# Fitting an antibody to a DUF4177 domain

Let's begin with the surface our antibody covers: a helix, and the strands that lie beside it, on a DUF4177 domain-containing protein from Verrucomicrobiales. Every structure and outcome here is a computer prediction, untested by experiment.

The target sequence: MHTTWEYMTARFDLKNGVFSGPVIDQADVHTRLNQLGAEGWELVSVTPIKQSGGHGTACLFATLKRPKTGH

The starting antibody Fv: VH: QVQLQQSGGGSVKPGGSLKLSCSASGFTVSSALMSWVRQTPEKRLEWVASMLDPSSIRYPDTVKGRFTISRDTVKNIVYLQMSSLRSEDTAMYYCVRQLIEGAYWGQGTTVTVSS VL: DVLLTQTPLSLPVSLGEQASISCRSSQSLDPNDPFSPLEWYLQKPGQSPKLLIYKTSNRFSGVPDRFSGSGSGTDFTLKISRVEAEDLGIYYCFQKKSWPDTFGGGTKLEIK

Predicted structure:
Amino acid sequence: MHTTWEYMTARFDLKNGVFSGPVIDQADVHTRLNQLGAEGWELVSVTPIKQSGGHGTACLFATLKRPKTGH
Amino acid sequence: QVQLQQSGGGSVKPGGSLKLSCSASGFTVSSALMSWVRQTPEKRLEWVASMLDPSSIRYPDTVKGRFTISRDTVKNIVYLQMSSLRSEDTAMYYCVRQLIEGAYWGQGTTVTVSS
Amino acid sequence: DVLLTQTPLSLPVSLGEQASISCRSSQSLDPNDPFSPLEWYLQKPGQSPKLLIYKTSNRFSGVPDRFSGSGSGTDFTLKISRVEAEDLGIYYCFQKKSWPDTFGGGTKLEIK
């Protein structure tokens, strides 16, 4: 019997620095990742995404997984 | 089964202090995002403290410096220490376990601040 | 701060009627993002608020399927297909995209 997985995606918005480009809010990322982890989610991948035309904010696109209940 | 049992409310005069308690069962507070939410007499809900761990504690400006969330991970209890209380702090205070895909609320504890 | 504006403030209904409650957000919310979701709560008389809907449209455990949530961007709706007596109380929308987390002002569902 194989483990079955559920997946979730999440976005971490970044702030643009005046002359440094996108800047991570480490405290926010720490809190959100650990909340996800406390609820059983494992981070699978994080991909930086450039946001064209909008608010000038780049984001990190995260994919997470956890085992399905009752397997 | 998740349960949150609250205690510690009461009446105090302005400038006074109270410590609210929230005893958790069915989960470990050290692995949960725990929060305090208050409901004013006008039935408005306001978030007043959140804690995931000692490095992840947040307060709105309305209570920052006066309220302190803490926990005892051995006893599985979350606390809200309230100091320099004002009449506008009069509310029903709820302990909340926040999940990304859920939430559980305690029964509420009344705090009254009046001359 | 993200402001949530609920309409109507009071919603009188007859049992068995459909009810619809609106929540407008001052900032865009992504209905499928775990850090940008809109939630709906019901506070029955004498009780604490209880979660009905998370991530805009997902019913929490034990919530009857007559409750449905929808919306995207700034406009969100909670519908009750056939109101029952146990549905009466105050409904709140809630956001957790941006600290501080905020609630709408509430909509009282009552029998006319």

Antibody residues are always labelled heavy or light, numbered sequentially along each chain, and all other residues belong to the target. At the outset, the heavy loops lie along the helix from H30 to E39, while the first light loop reaches across the strand from M8 to F12. Each trial is compared with the template, our best design so far.

## 1. Light 33

If we change light D to N at position 33, the antibody is predicted to bind better. The aspartate hydrogen-bonds to the backbone of R11, and the asparagine keeps that bond while also resting against R11. Perhaps a neutral amide sits more comfortably here, since it can bond without carrying a charge into the interface. Elsewhere, light F35 gains a backbone hydrogen bond to R32, and heavy E101 trades its salt bridge with R66 for contact with M8. This becomes the template.

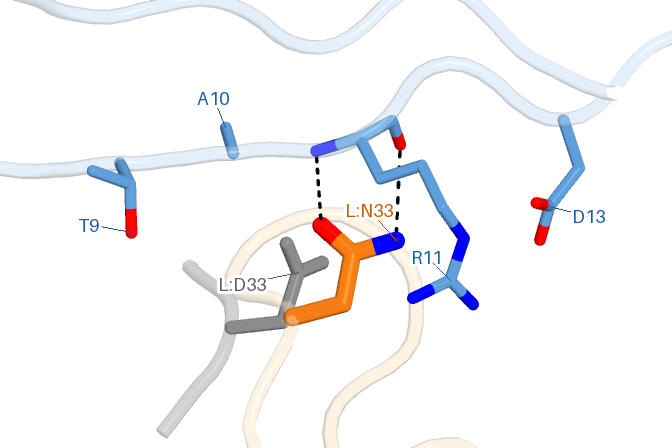
Light D to N at position 33 near T9, A10, R11 and D13, with the old side chain gray, the new one orange and the target blue. Only one of the repeated predictions is pictured each time, with dashes for its possible hydrogen bonds; the description keeps to bonds found in a majority of the models.

## 2. Heavy 100, light 30 and 33

In this model, heavy I to L at position 100, light D to T at position 30 and light N to S at position 33 appear to weaken binding. The leucine still meets the helix but loses M8 and the backbone hydrogen bond to E39. The threonine gives up a salt bridge with R11, and the serine holds R11 only backbone to backbone. A new salt bridge from light K97 to D13 evidently cannot compensate. We can't apportion the blame, and we keep the template.

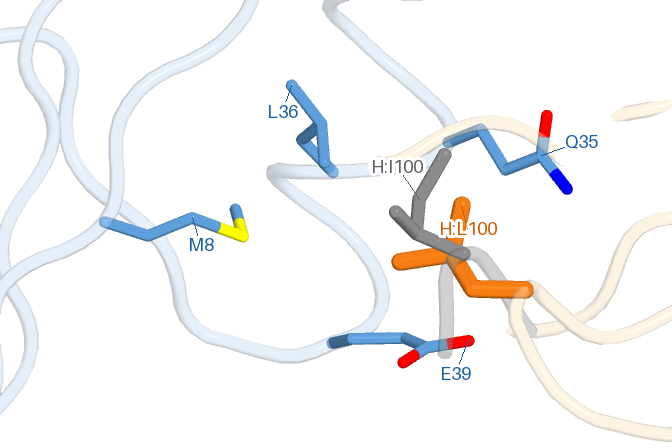
Heavy I to L at position 100, beside M8, Q35, L36 and E39.

## 3. Heavy 99

Heavy L to M at position 99 is predicted to be neutral for binding. Both side chains lie against E39, so either greasy residue seems able to cover that glutamate's carbon stem. Heavy E101 slips off M8 at no apparent cost. The template stays.

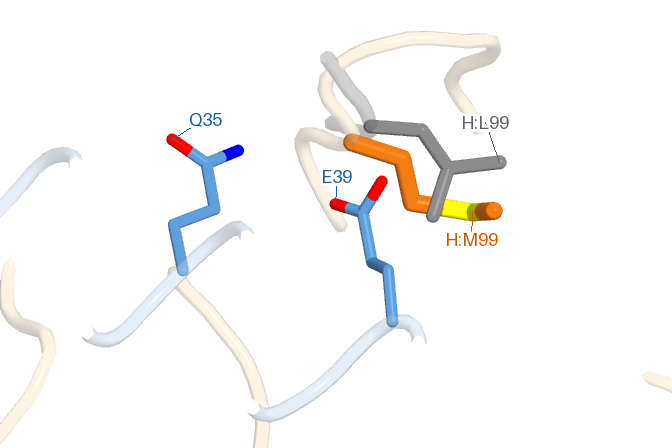
Heavy L to M at position 99, beside Q35 and E39.

## 4. Heavy 52 and 99

If we combine heavy L to I at position 52 with heavy L to M at position 99, we expect about equal binding. The isoleucine keeps T31 and N34 but lets go of Q35, while neighbouring heavy D53 settles against H30. The methionine again covers E39. This part of the helix seems to tolerate a differently branched side chain, and we keep neither mutation.

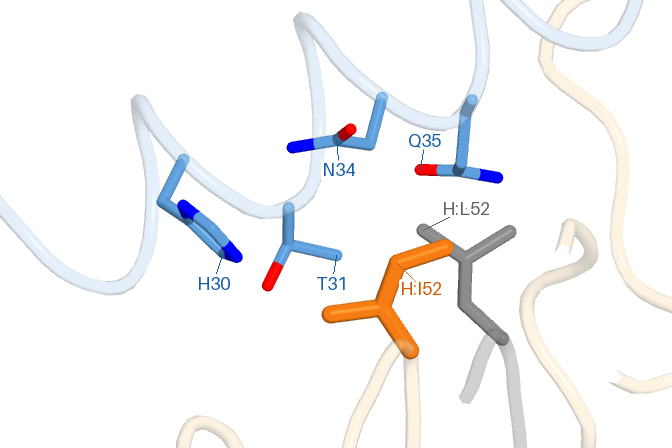
Heavy L to I at position 52, beside H30, T31, N34 and Q35.

## 5. Heavy 101, light 33 and 35

Heavy E to W at position 101, light N to I at position 33 and light F to I at position 35 appear, in this model, to leave binding far worse. The antibody cannot be placed reliably, so we have only the old contacts to reason from. Light F35 lies among A10, F12, R32 and L36, spanning strand and helix, and a smaller isoleucine may underfill that space. At light 33, isoleucine has no side-chain group to bond with R11, and heavy 101, next to M8, takes on much more bulk. Any of these could matter. The template stands.

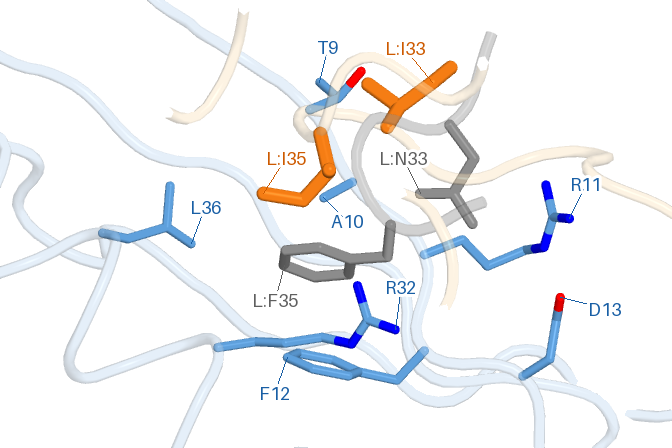
Light F to I at position 35 and N to I at position 33, laid onto the template's pose near A10, R11, F12, R32 and L36.

## 6. Heavy 99 and light 35

Heavy L to D at position 99 with light F to M at position 35 is predicted to be very unfavorable. Again, no trustworthy complex emerges. The aspartate would put a negative charge beside E39, and the methionine would replace a flat ring with a flexible chain between strand and helix. Both are plausible causes, and we discard the pair.

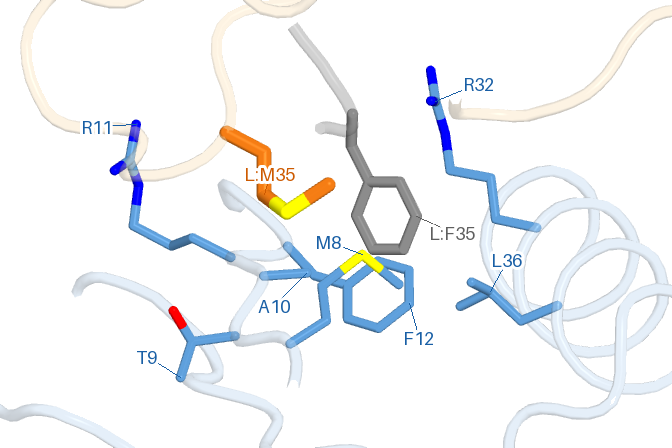
Light F to M at position 35, laid onto the template's pose near A10, F12, R32 and L36.

## 7. Heavy 58 and 99

If we make heavy R to F at position 58 and heavy L to M at position 99, the antibody is expected to bind better. The arginine only grazes A27, whereas the phenylalanine lies against both A27 and T31, whose methyl groups suit a nonpolar ring. The methionine stays on E39. Heavy E101 leaves M8, bonds to and rests against W41, and recovers its salt bridge with R66. Because the methionine alone was neutral, the phenylalanine is the likelier source of the gain. Both enter the template.

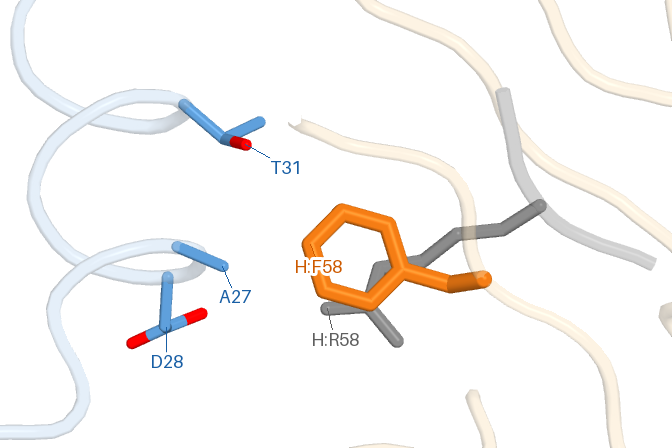
Heavy R to F at position 58, beside A27, D28 and T31.

## 8. Light 32

In this model, light N to D at position 32 appears to make binding worse. Either residue merely brushes T9, so the local contacts don't explain it. The losses are elsewhere: heavy E101 leaves W41, and light F35 drops its backbone bond to R32. The added charge may unsettle an already acidic loop, but that is a guess. We keep the asparagine.

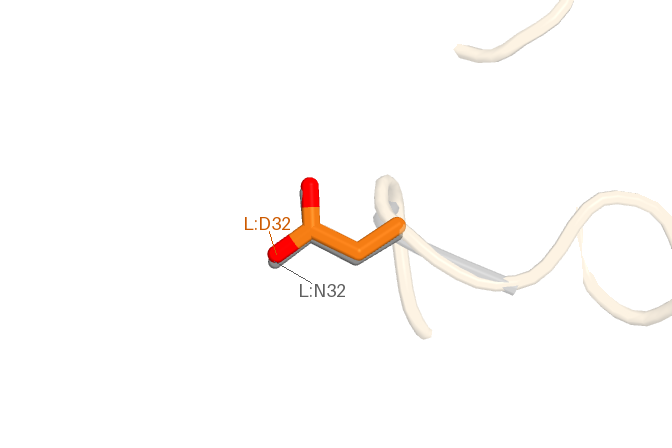
Light N to D at position 32, with no target residue near enough to draw.

## 9. Heavy 52 and 103, light 96

Heavy L to I at position 52, heavy A to S at position 103 and light K to R at position 96 are together predicted to be neutral. The isoleucine keeps T31 and N34 but loses H30, and heavy 103 has no lasting contact in either form. The arginine retains the backbone bond to R32 and adds a hydrogen bond to Q35, though its charge sits close to that of R32. Hydrogen bonds from heavy S56 to T31 and heavy E101 to W41 disappear. Gains and losses may cancel, and the template is unchanged.

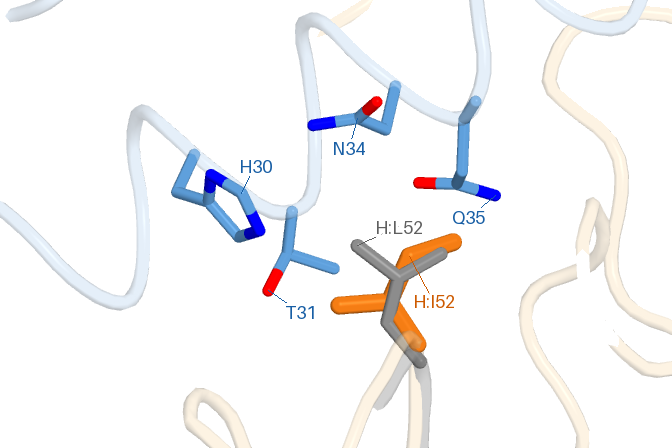
Heavy L to I at position 52, alongside H30, T31, N34 and Q35.

## 10. Heavy 56, light 36 and 96

If we make heavy S to T at position 56, light S to D at position 36 and light K to R at position 96, predicted binding improves. The threonine exchanges hydrogen bonds with A27 and T31 for a resting place against H30. Light 36, previously without a steady partner, now forms a salt bridge with R11, despite the like charge of D13 nearby. The arginine again reaches Q35, and light F35 extends its contact to R11. A firmer hold on R11 is an attractive explanation, but no mutation here is tested alone. All three enter the template.

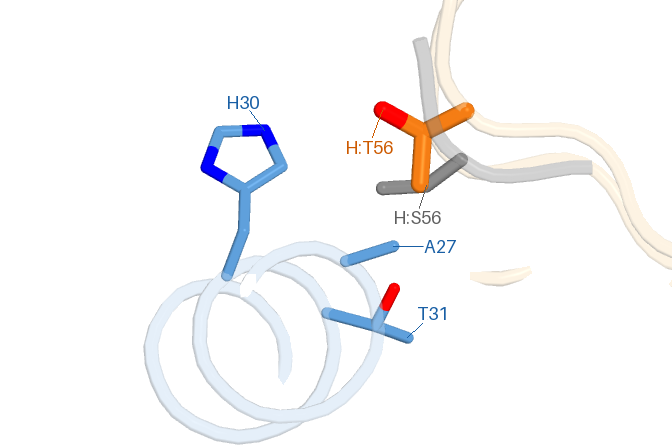
Heavy S to T at position 56, beside A27, H30 and T31.

## 11. Heavy 52 and 100, light 33

In this model, heavy L to S at position 52, heavy I to V at position 100 and light N to R at position 33 appear to damage binding badly. No dependable placement is found. Serine and valine would both withdraw nonpolar bulk from the helix, the first around H30, T31 and N34, the second around Q35 and L36. The arginine would bring a long, positive side chain up to R11. We cannot separate these effects, and the template stays.

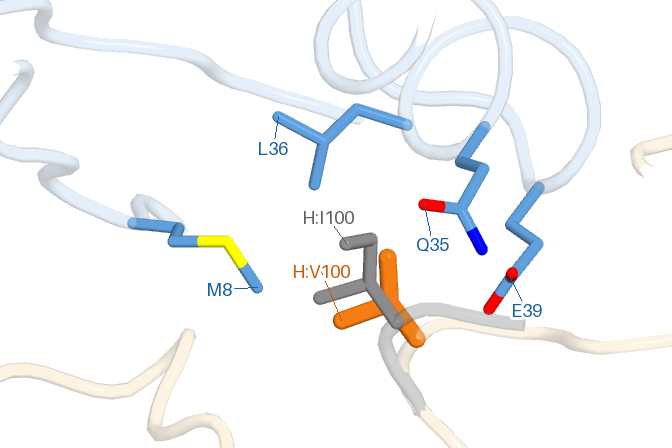
Heavy I to V at position 100, near M8, Q35, L36 and E39.

## 12. Light 33

Light N to L at position 33 is predicted to be strongly unfavorable. Leucine is close to asparagine in size, but it cannot make the hydrogen bond to the R11 backbone, and it hardly reaches that residue. Light D30 loses its salt bridge with R11, and light F35 its contact there. Heavy F58 and I100 gain some contact with the helix, while heavy E101 loses some with W41. This single mutation suggests that the amide helps seat the whole loop, so we keep the asparagine.

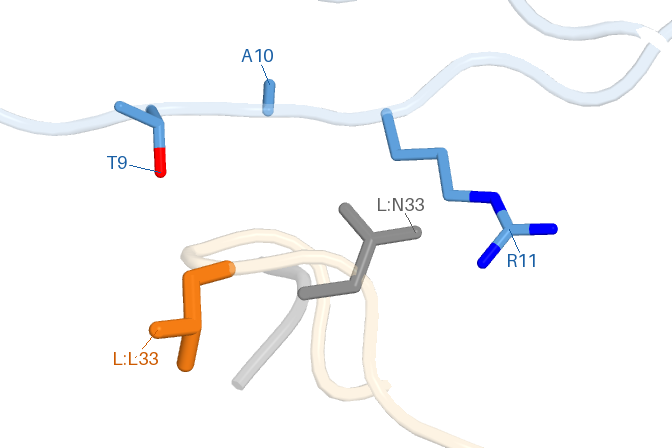
Light N to L at position 33, beside T9, A10 and R11.

## 13. Light 33 and 96

If we pair light N to I at position 33 with light R to D at position 96, we expect far worse binding. The model offers no convincing complex. An aspartate might seem a good partner for R32, but it may be too short to reach Q35 as the arginine does. Given the leucine result, losing the amide at light 33 could be explanation enough, so we learn little about light 96. The template holds.

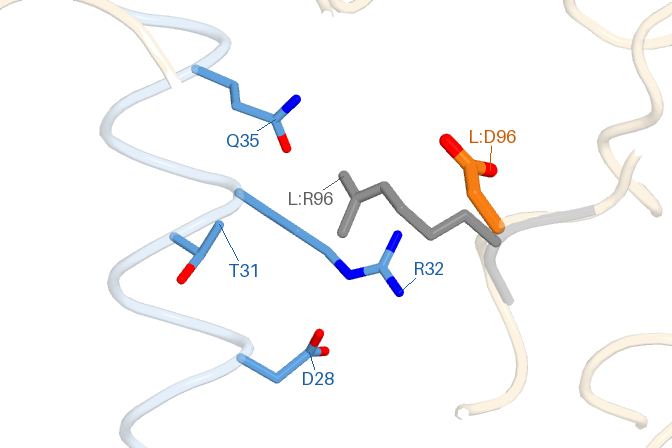
Light R to D at position 96, laid onto the template's pose near D28, T31, R32 and Q35.

## 14. Heavy 101 and light 34

Heavy E to W at position 101 and light P to W at position 34 appear to leave modelled binding far worse. Heavy W101 touches M8 but gives up the glutamate's bonds to E39, W41 and R66. Light W34 leaves the proline's place on M8 and A10 for F12 and R32, bonding backbone to backbone with R11. Light N33 loses its bond to R11, and heavy M99 and I100 lose their hold on E39. The large rings seem to shift the antibody, and we keep neither.

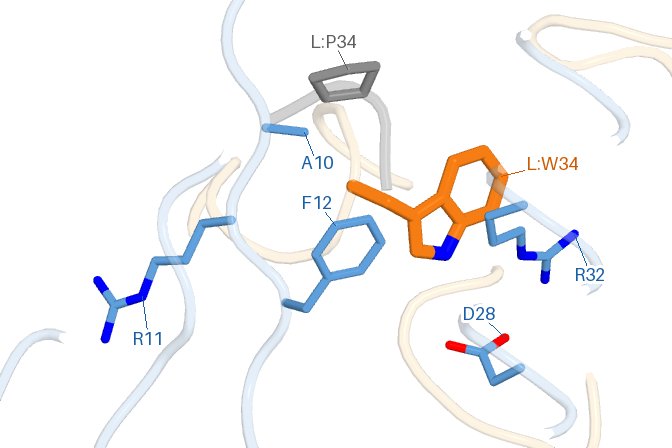
Light P to W at position 34, with the template laid onto the new pose near A10, R11, F12, D28 and R32.

## 15. Heavy 58, light 35 and 96

Heavy F to H at position 58, light F to Y at position 35 and light R to W at position 96 are predicted to be highly unfavorable. The antibody finds no credible position. Histidine would put a more polar ring on A27, tyrosine would push a hydroxyl into the largely nonpolar space near F12 and L36, and tryptophan could cost the bond to Q35. The culprit is uncertain, and the template stays.

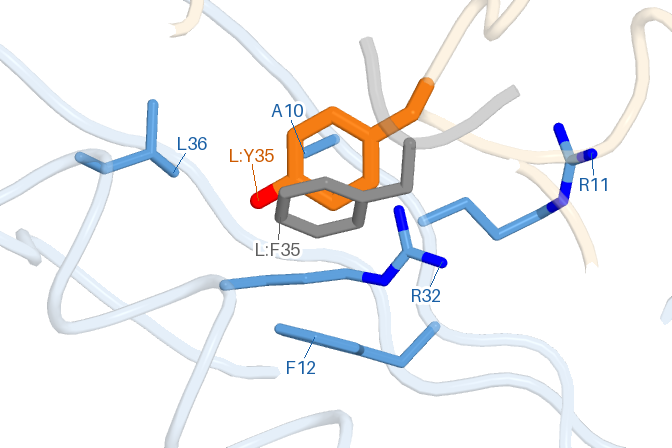
Light F to Y at position 35, laid onto the template's pose near A10, R11, F12, R32 and L36.

## What this target asks of a binder

Our best design comes from trial 10. It carries heavy T56, F58 and M99 with light N33, D36 and R96. It is predicted to bind far better than the start, with moderate confidence in the interface.

Its sequence: VH: QVQLQQSGGGSVKPGGSLKLSCSASGFTVSSALMSWVRQTPEKRLEWVASMLDPSTIFYPDTVKGRFTISRDTVKNIVYLQMSSLRSEDTAMYYCVRQMIEGAYWGQGTTVTVSS VL: DVLLTQTPLSLPVSLGEQASISCRSSQSLDPNNPFDPLEWYLQKPGQSPKLLIYKTSNRFSGVPDRFSGSGSGTDFTLKISRVEAEDLGIYYCFQRKSWPDTFGGGTKLEIK

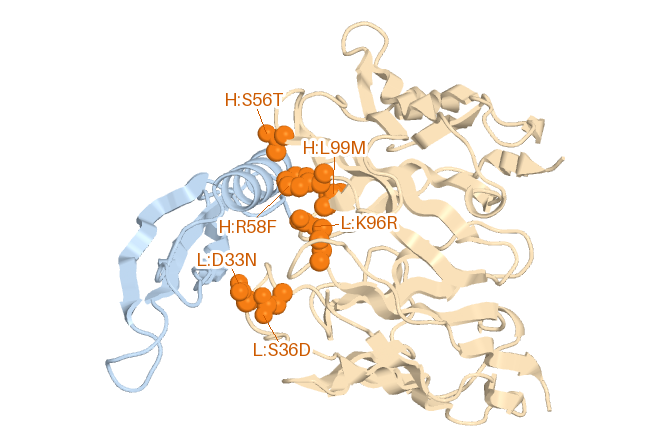
The final complex, with the target pale blue, the antibody pale orange and side chains that differ from the start as orange spheres.

On the strand, the predictions favor a small polar group facing the R11 backbone, with asparagine the best tried at light 33. The best design also flanks R11 with aspartates at light 30 and 36, rests light P34 on M8 and A10, and sets light F35 between strand and helix. Every design replacing that phenylalanine fares far worse, though always alongside other mutations.

Along the helix, the predictions favor nonpolar side chains: phenylalanine at heavy 58, leucine or isoleucine at heavy 52, leucine or methionine at heavy 99, and isoleucine at heavy 100. Polar contacts complete the interface, with heavy E101 reaching W41 and R66, and light R96 reaching R32 and Q35.

They argue most directly against leucine at light 33 and aspartate at light 32. Less certainly, they advise avoiding a positive charge facing R11, an acid at heavy 99, smaller side chains on the helix, and tryptophan at heavy 101 or light 34.